# Side-chain swaps in a minibinder against Chitinophaga cytochrome c

Target, cytochrome c from Chitinophaga: MRPCLLLVLTAIGLITYSSCHQSPPTPVKTDSTEIKLVAGFQQGEALFRRYCASCHRSPKRGGHHNEMLVGLFERMPAPSTQYFIRYIQDSRALEQAGDQYAVAVARDYNHTANHHFRDSMTVAEMRSLIVYIRVMGSR

Starting minibinder: MEIIIEIIIEIIVEEILSIINRKKFEKKSKKVIKEIIKDFNDDDDDDLEKLKKNSKKNQVLFLKLLLRAFFTKKINPKQLLYIIL

Predicted starting complex, target first:
Amino acid sequence: MRPCLLLVLTAIGLITYSSCHQSPPTPVKTDSTEIKLVAGFQQGEALFRRYCASCHRSPKRGGHHNEMLVGLFERMPAPSTQYFIRYIQDSRALEQAGDQYAVAVARDYNHTANHHFRDSMTVAEMRSLIVYIRVMGSR
Amino acid sequence: MEIIIEIIIEIIVEEILSIINRKKFEKKSKKVIKEIIKDFNDDDDDDLEKLKKNSKKNQVLFLKLLLRAFFTKKINPKQLLYIIL
Repeated sequence: MRPCLLLVLTAIGLITYSSCHQSPPTPVKTDSTEIKLVAGFQQGEALFRRYCASCHRSPKRGGHHNEMLVGLFERMPAPSTQYFIRYIQDSRALEQAGDQYAVAVARDYNHTANHHFRDSMTVAEMRSLIVYIRVMGSR
Repeated sequence: MEIIIEIIIEIIVEEILSIINRKKFEKKSKKVIKEIIKDFNDDDDDDLEKLKKNSKKNQVLFLKLLLRAFFTKKINPKQLLYIIL
């Protein structure tokens, strides 16, 4: 573990308790684009926690996503955003239609990887979920 | 209160950027931000396209997202380090 980076992370906690020497506040202009992306990321985190974390959590990695989601969108058929949406809407339907990716995943997990969120999330919510998964699964 | 948290995040972002391998992180942050803009916005918003080209804003935004996840205890320090290093 690199001690300089660990010290920076632990100092974050200490700064919240110490107010004797604060830097002067700088005016922060957060543009509407950044606000929109931050809001989408936060919504995606909530959706992941509600619908995905029960299966995709890794307790050893901090409990919110597992190795199966790292680099996911490089492995999925292109265009991967649209494919991800179809897949989580009804992965069984893709498998039964003979989609090679869905068939391979179903075989690899003995037909227990079943996703059917069409009636649980809107497409807009699924796009926010994708934002979260891309950030958290980046390597 | 939110203003104070934002200032603290800005300070931590600058500190992290000063100590990491900037070339590797710049490449990763550009890739991730480009992909989430594409996925999140179908309209090709000009402001989002400008964000794709601004390397410093990409790095700052990517770190802000990760730090929010860290402060809400959605990732641990090991996972944060794996992503930024």

Every structure and binding outcome described here was computed rather than measured.

## 1. Leu48Phe + Thr72Ser + Lys74Glu

Here the binder swaps Leu48Phe + Thr72Ser + Lys74Glu raised predicted binding. In helix 3, Phe48 kept leucine's contact with target Thr33 and also reached Lys36 and Leu37. Loop residue Lys74 had paired with target Glu45 but sat near the positive Arg49. Glu74 instead formed salt bridges with target Arg49 and Arg57 and a hydrogen bond to Tyr132, at the price of a like charge beside Glu45. Ser72 only grazed the target.

Broader packing and better charge pairing may both have helped. This variant became the template, the best design so far, on which subsequent swaps were made.

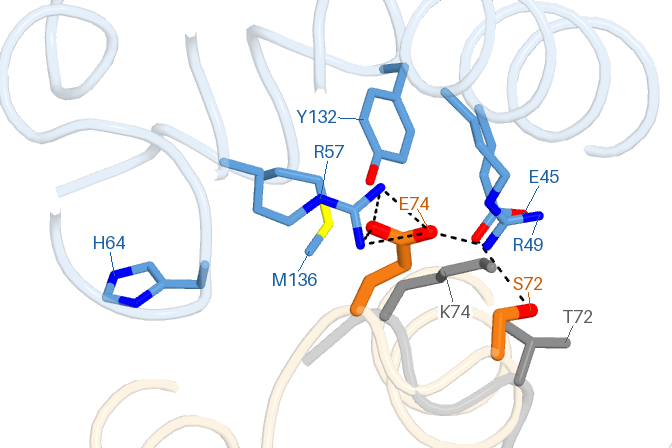
Lys74Glu and Thr72Ser near target Glu45, Arg49, Arg57 and Tyr132, with old side chains gray, new ones orange and target residues blue. Each close-up shows one of several predicted models, with close polar atoms joined by dashes; the discussion ignores those that don't recur across predictions.

## 2. Leu65Met + Ala69Lys

The Leu65Met + Ala69Lys variant showed greatly reduced predicted binding. In helix 4, Met65 kept leucine's contacts with target Phe41 and Val135 but traded Val38 for Leu37. Lys69 reached beyond alanine's partner, target Met136, to Phe41, Glu45 and Tyr132. However, the binder shifted, and its Lys64 lost a salt bridge to target Glu34. The longer side chains may have crowded a close-fitting patch.

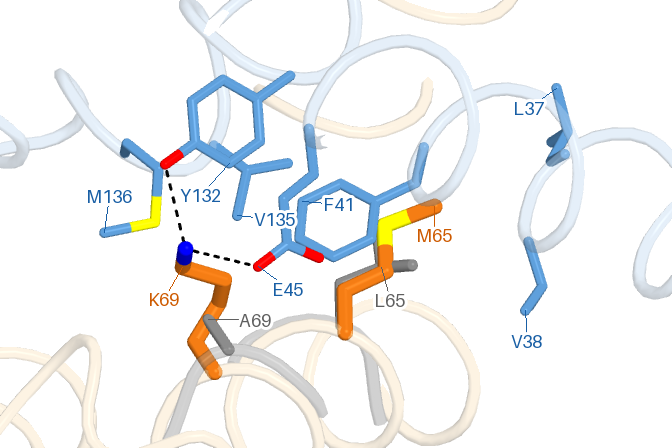
Leu65Met and Ala69Lys near target Val38, Phe41, Glu45, Val135 and Met136.

## 3. Ile4Met + Leu85Glu

For Ile4Met + Leu85Glu, expected binding was on par with the template's. Position 4 in helix 1 had no stable target contact with either side chain, and the terminal Glu85 only brushed target Arg2. Neither swap was kept.

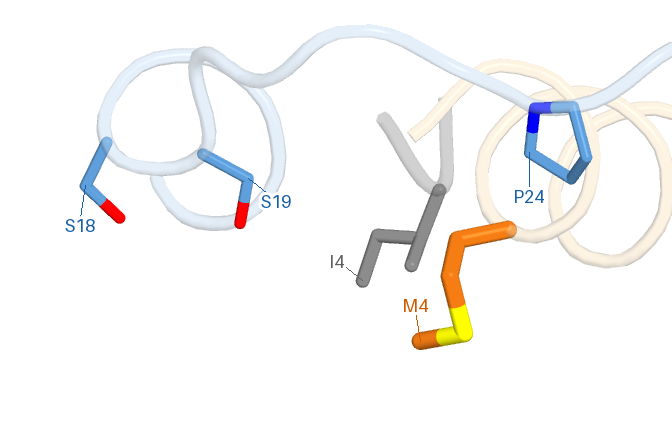
Ile4Met with target Ser18, Ser19 and Pro24.

## 4. Glu15His + Lys28Arg

Here Glu15His + Lys28Arg kept predicted binding steady. In helix 2, Arg28 lay against target Arg139, as lysine had, and added a hydrogen bond to its backbone. Position 15 stayed out of contact. The binder shifted without net benefit, so the template stood.

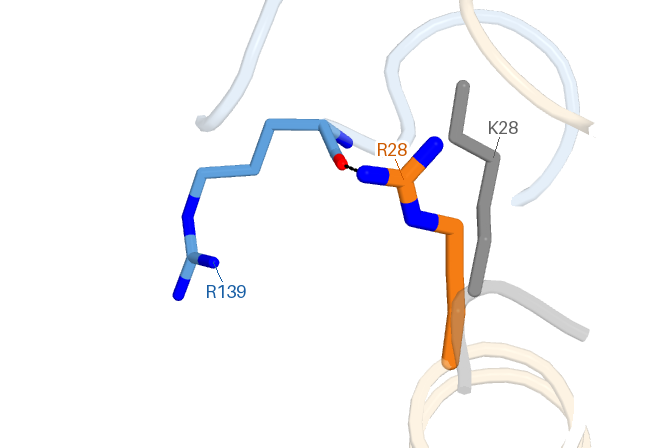
Lys28Arg beside target Arg139.

## 5. Ile19Tyr + Leu61Ile + Leu85Gln

The Ile19Tyr + Leu61Ile + Leu85Gln variant showed essentially unchanged predicted binding. Tyr19 lost isoleucine's contact with target Cys4, position 61 moved from target Leu37 to Glu34 as the binder shifted, and Gln85 found no partner. The swaps were dropped.

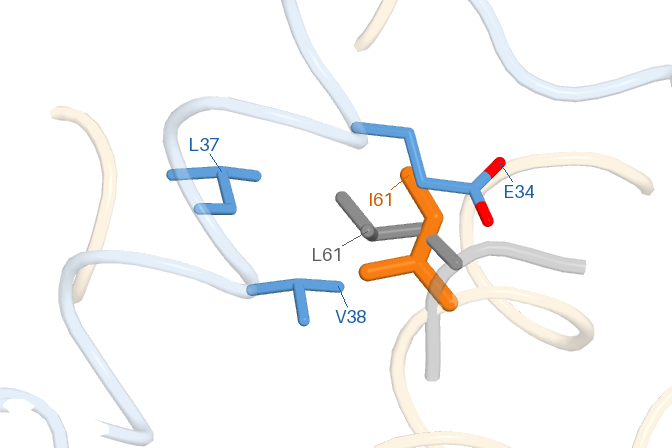
Leu61Ile near target Glu34, Leu37 and Val38.

## 6. Ile16Phe + Leu65Lys + Arg68His

For Ile16Phe + Leu65Lys + Arg68His, expected binding was far weaker than the template's, and the binder could not be placed reliably. Leu65 had nestled against target Val38, Phe41 and Val135, Arg68 had touched Val38, and Ile16 had no stable partner. Burying a charge among hydrophobic groups is costly, making Lys65 a plausible but unisolated cause.

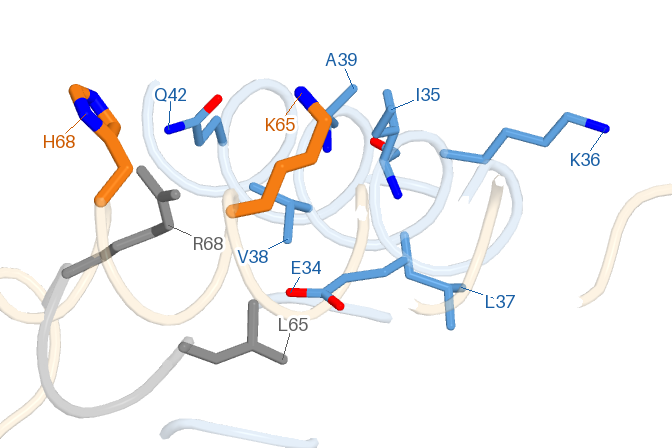
Leu65Lys and Arg68His overlaid on the template's pose near target Glu34, Leu37 and Val38.

## 7. Asp39Ser + Ser72Gln + Ile75Thr

Here Asp39Ser + Ser72Gln + Ile75Thr sharply lowered predicted binding, leaving no dependable model of the complex. Asp39 in helix 2 had made a salt bridge with target Arg134, a hydrogen bond to Thr81 and a backbone hydrogen bond with Arg127. Short, neutral serine probably could not sustain that network. Thr75 may also have weakened isoleucine's hydrophobic contact with target Met136.

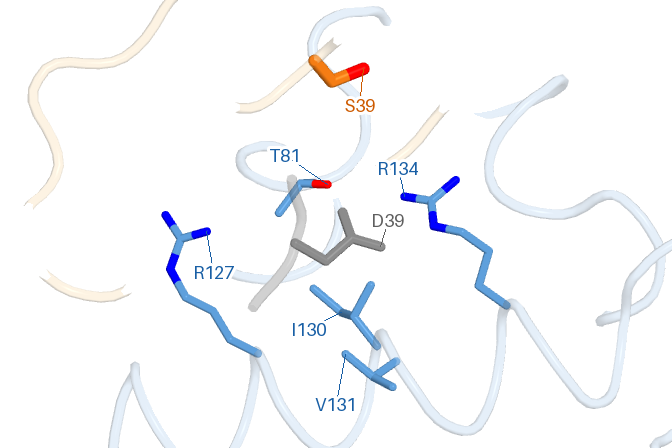
Asp39Ser overlaid on the template's pose near target Thr81, Arg127 and Arg134.

## 8. Lys31Arg + Phe40Leu

The Lys31Arg + Phe40Leu variant showed improved predicted binding and became the template. Arg31 lost lysine's salt bridge to target Glu74, while Leu40 kept target Leu37 and Val131 but released Lys36 and Gly40. Nearby, binder Ile36 gained contact with target Leu37, and binder Asp39 with target Val131. Perhaps the smaller leucine let helix 2 settle better, since the swapped residues' own contacts did not explain the gain.

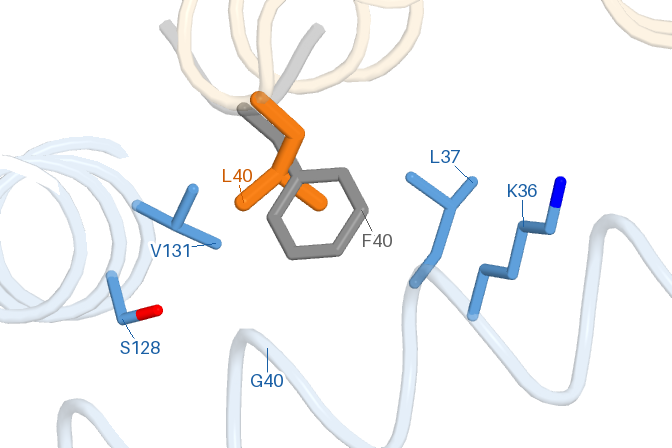
Phe40Leu near target Lys36, Leu37, Gly40 and Val131.

## 9. Leu66Met + Ala69Ile + Leu81Tyr

For Leu66Met + Ala69Ile + Leu81Tyr, expected binding was far weaker than the template's, with no trustworthy placement. Leu66 had touched target Val135, and Ala69 had fitted against target Phe41 and Met136, whereas Leu81 lacked a stable contact. As in variant 2, enlarging Ala69 accompanied a large loss, suggesting little spare room there.

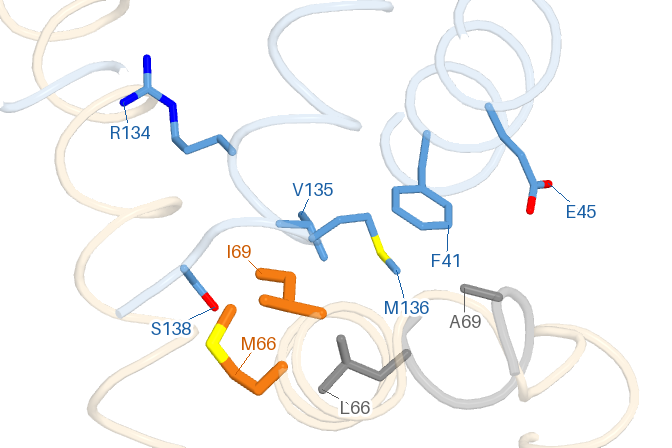
Ala69Ile and Leu66Met overlaid on the template's pose near target Phe41, Val135 and Met136.

## 10. Ile36Ala + Arg68Lys

Here Ile36Ala + Arg68Lys left predicted binding about level. Ile36 had touched target Leu37, Val131, Arg134 and Val135, and alanine retained only Val131. Lys68 preserved the contact with target Val38. Gains elsewhere, including a hydrogen bond from binder Lys28 to the backbone of target Ser138, may have offset the lost packing. The template was retained.

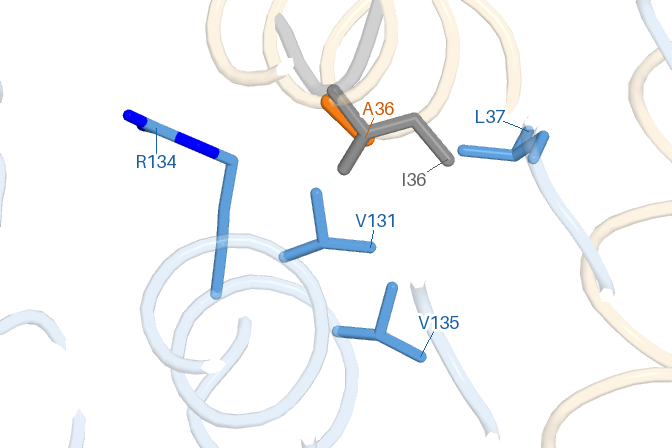
Ile36Ala near target Leu37, Val131, Arg134 and Val135.

## 11. Lys28Arg + Glu35Gln + Ile83Lys

The Lys28Arg + Glu35Gln + Ile83Lys variant showed improved predicted binding. In helix 5, Ile83 had only skimmed target Met136 and Ser138, whereas Lys83 hydrogen-bonded to both backbones and rested against Met136. Arg28 again bonded to the backbone of target Arg139, while Gln35 stayed against target Arg134 without glutamate's salt bridge.

Long, positive side chains suit exposed backbone carbonyls. Since Lys28Arg had brought no gain in variant 4, Lys83 seemed a likelier contributor, though it was not tested alone. All three swaps entered the template.

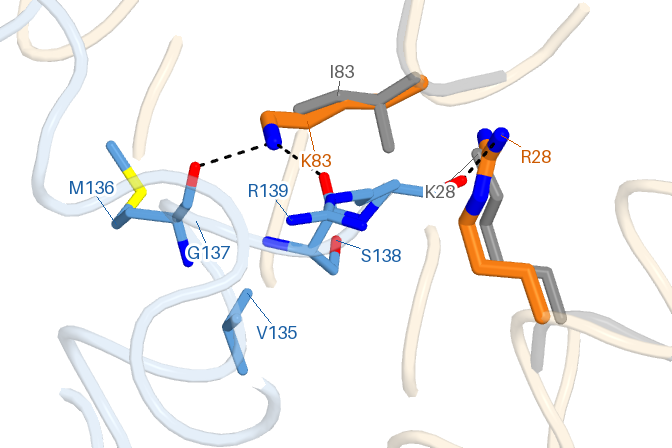
Ile83Lys and Lys28Arg near target Met136, Ser138 and Arg139, with the old binder overlaid on the new pose.

## 12. Ile7Leu + Asp39Ala

For Ile7Leu + Asp39Ala, expected binding was far weaker than the template's, and no reliable complex emerged. Ile7 had no stable target contact, whereas Ala39 removed the carboxylate that paired with target Arg134. Together with variant 7, this pointed to Asp39 as a polar anchor.

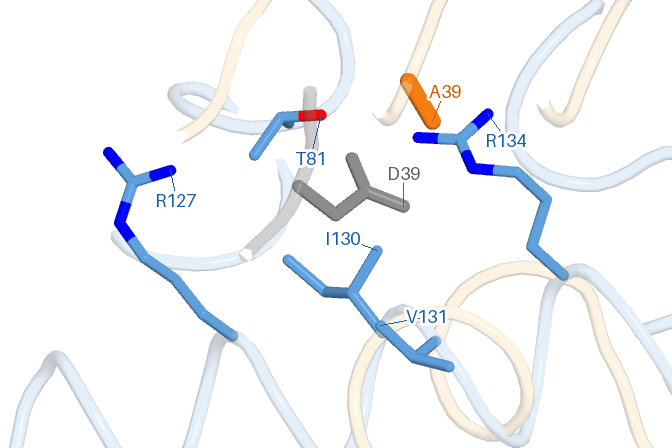
Asp39Ala overlaid on the template's pose near target Thr81, Arg127 and Arg134.

## 13. Leu65Tyr + Lys73Arg

Here Leu65Tyr + Lys73Arg greatly lowered predicted binding and left the binder's position uncertain. Loop residue Lys73 had not engaged the target, so suspicion fell on Tyr65. Its rigid ring and hydroxyl probably fitted poorly into leucine's space among target Val38, Phe41 and Val135.

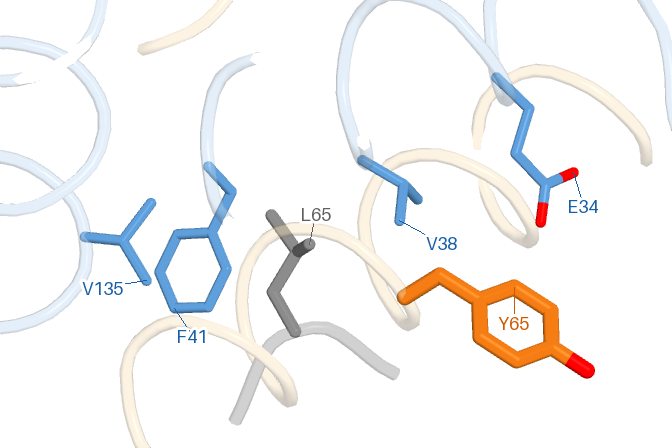
Leu65Tyr overlaid on the template's pose near target Val38, Phe41 and Val135.

## 14. Glu6Leu + Arg28Phe + Glu74Trp

The Glu6Leu + Arg28Phe + Glu74Trp variant showed greatly reduced predicted binding, without a credible docked arrangement. Glu6 had no stable partner, but Arg28 had hydrogen-bonded to target Arg139, and Glu74 had bonded with target Arg49 and Tyr132. Bulky, uncharged rings probably disrupted one or both polar sites.

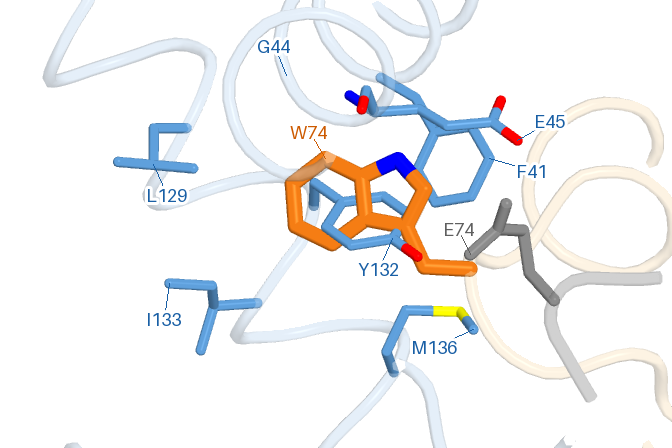
Glu74Trp overlaid on the template's pose near target Phe41, Glu45 and Tyr132.

## 15. Glu6Gln + Lys56Met + Leu65Phe

For Glu6Gln + Lys56Met + Leu65Phe, expected binding was far weaker than the template's, and the complex could not be modelled with confidence. Of the replaced residues, only Leu65 had steadily touched the target. Phenylalanine is also hydrophobic, so the patch around target Phe41 apparently selected for size and shape as well.

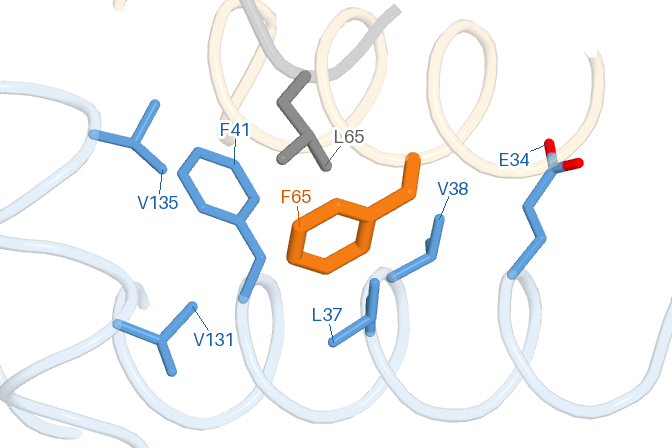
Leu65Phe overlaid on the template's pose near target Val38, Phe41 and Val135.

## 16. Glu15Ile + Leu61Ile

Here Glu15Ile + Leu61Ile kept predicted binding steady. Position 15 remained unengaged, and Ile61 touched target Glu34 and Leu37 just as leucine had. The binder shifted, its Asp45 gaining a salt bridge to target Lys36 while its Val32 left target Val135. Neither swap was adopted.

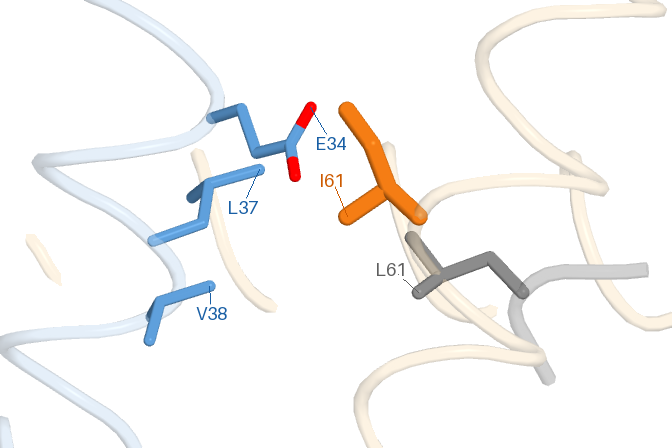
Leu61Ile near target Glu34, Leu37 and Val38.

## 17. Asp42Tyr + Leu61Ile

The Asp42Tyr + Leu61Ile variant showed improved predicted binding and became the template. In the loop after helix 2, Tyr42 gave up aspartate's salt bridge with target Arg127 and lay against Lys36 and Leu37, whose hydrocarbon portions suit a ring. Binder Asn41 picked up a hydrogen bond to target Arg127, although binder Ile36 lost some packing. Ile61 kept the same partners and had appeared in two neutral variants, so Tyr42 probably drove the gain.

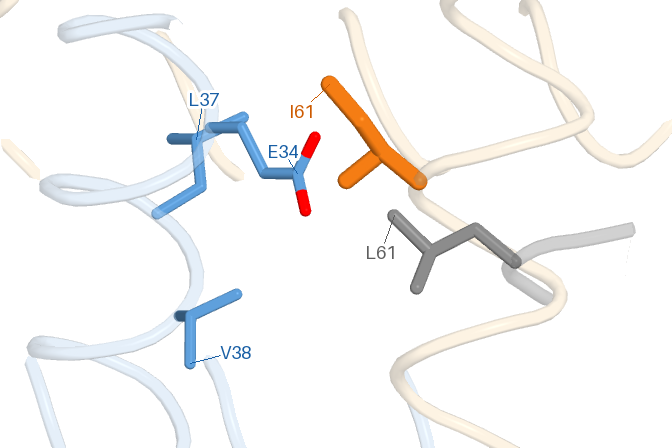
Leu61Ile beside target Glu34, Leu37 and Val38.

## What the predictions favored

Variant 17 was the best overall, with predicted binding far better than the start's and a confidently modelled interface. It carried Lys28Arg + Lys31Arg + Glu35Gln + Phe40Leu + Asp42Tyr + Leu48Phe + Leu61Ile + Thr72Ser + Lys74Glu + Ile83Lys.

Final sequence: MEIIIEIIIEIIVEEILSIINRKKFEKRSKRVIKQIIKDLNYDDDDDFEKLKKNSKKNQVIFLKLLLRAFFSKEINPKQLLYKIL

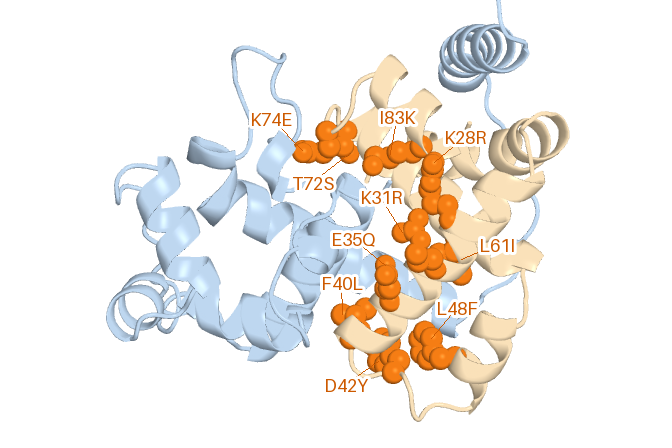
The final complex, with the target pale blue, the binder pale orange and side chains that differ from the start as orange spheres.

Because swaps always came in groups, the preferences at single positions remained inferences. The predictions favored a closely fitted hydrophobic center, with binder Leu65 against target Val38, Phe41 and Val135, and a small Ala69 against target Met136. Around target Leu37, they favored leucine at binder position 40 and aromatic rings at 42 and 48.

They also favored specific polar partners: binder Asp39 for target Thr81 and Arg134, binder Glu74 for target Arg49, Arg57 and Tyr132, and long, positive side chains at binder positions 28 and 83 for the target's C-terminal backbone. Swaps in helix 1 offered no evident benefit.

The changes to avoid, each seen only alongside large predicted losses, were replacing Leu65, enlarging Ala69, removing the carboxylate of Asp39, and putting aromatic rings at positions 28 and 74 together.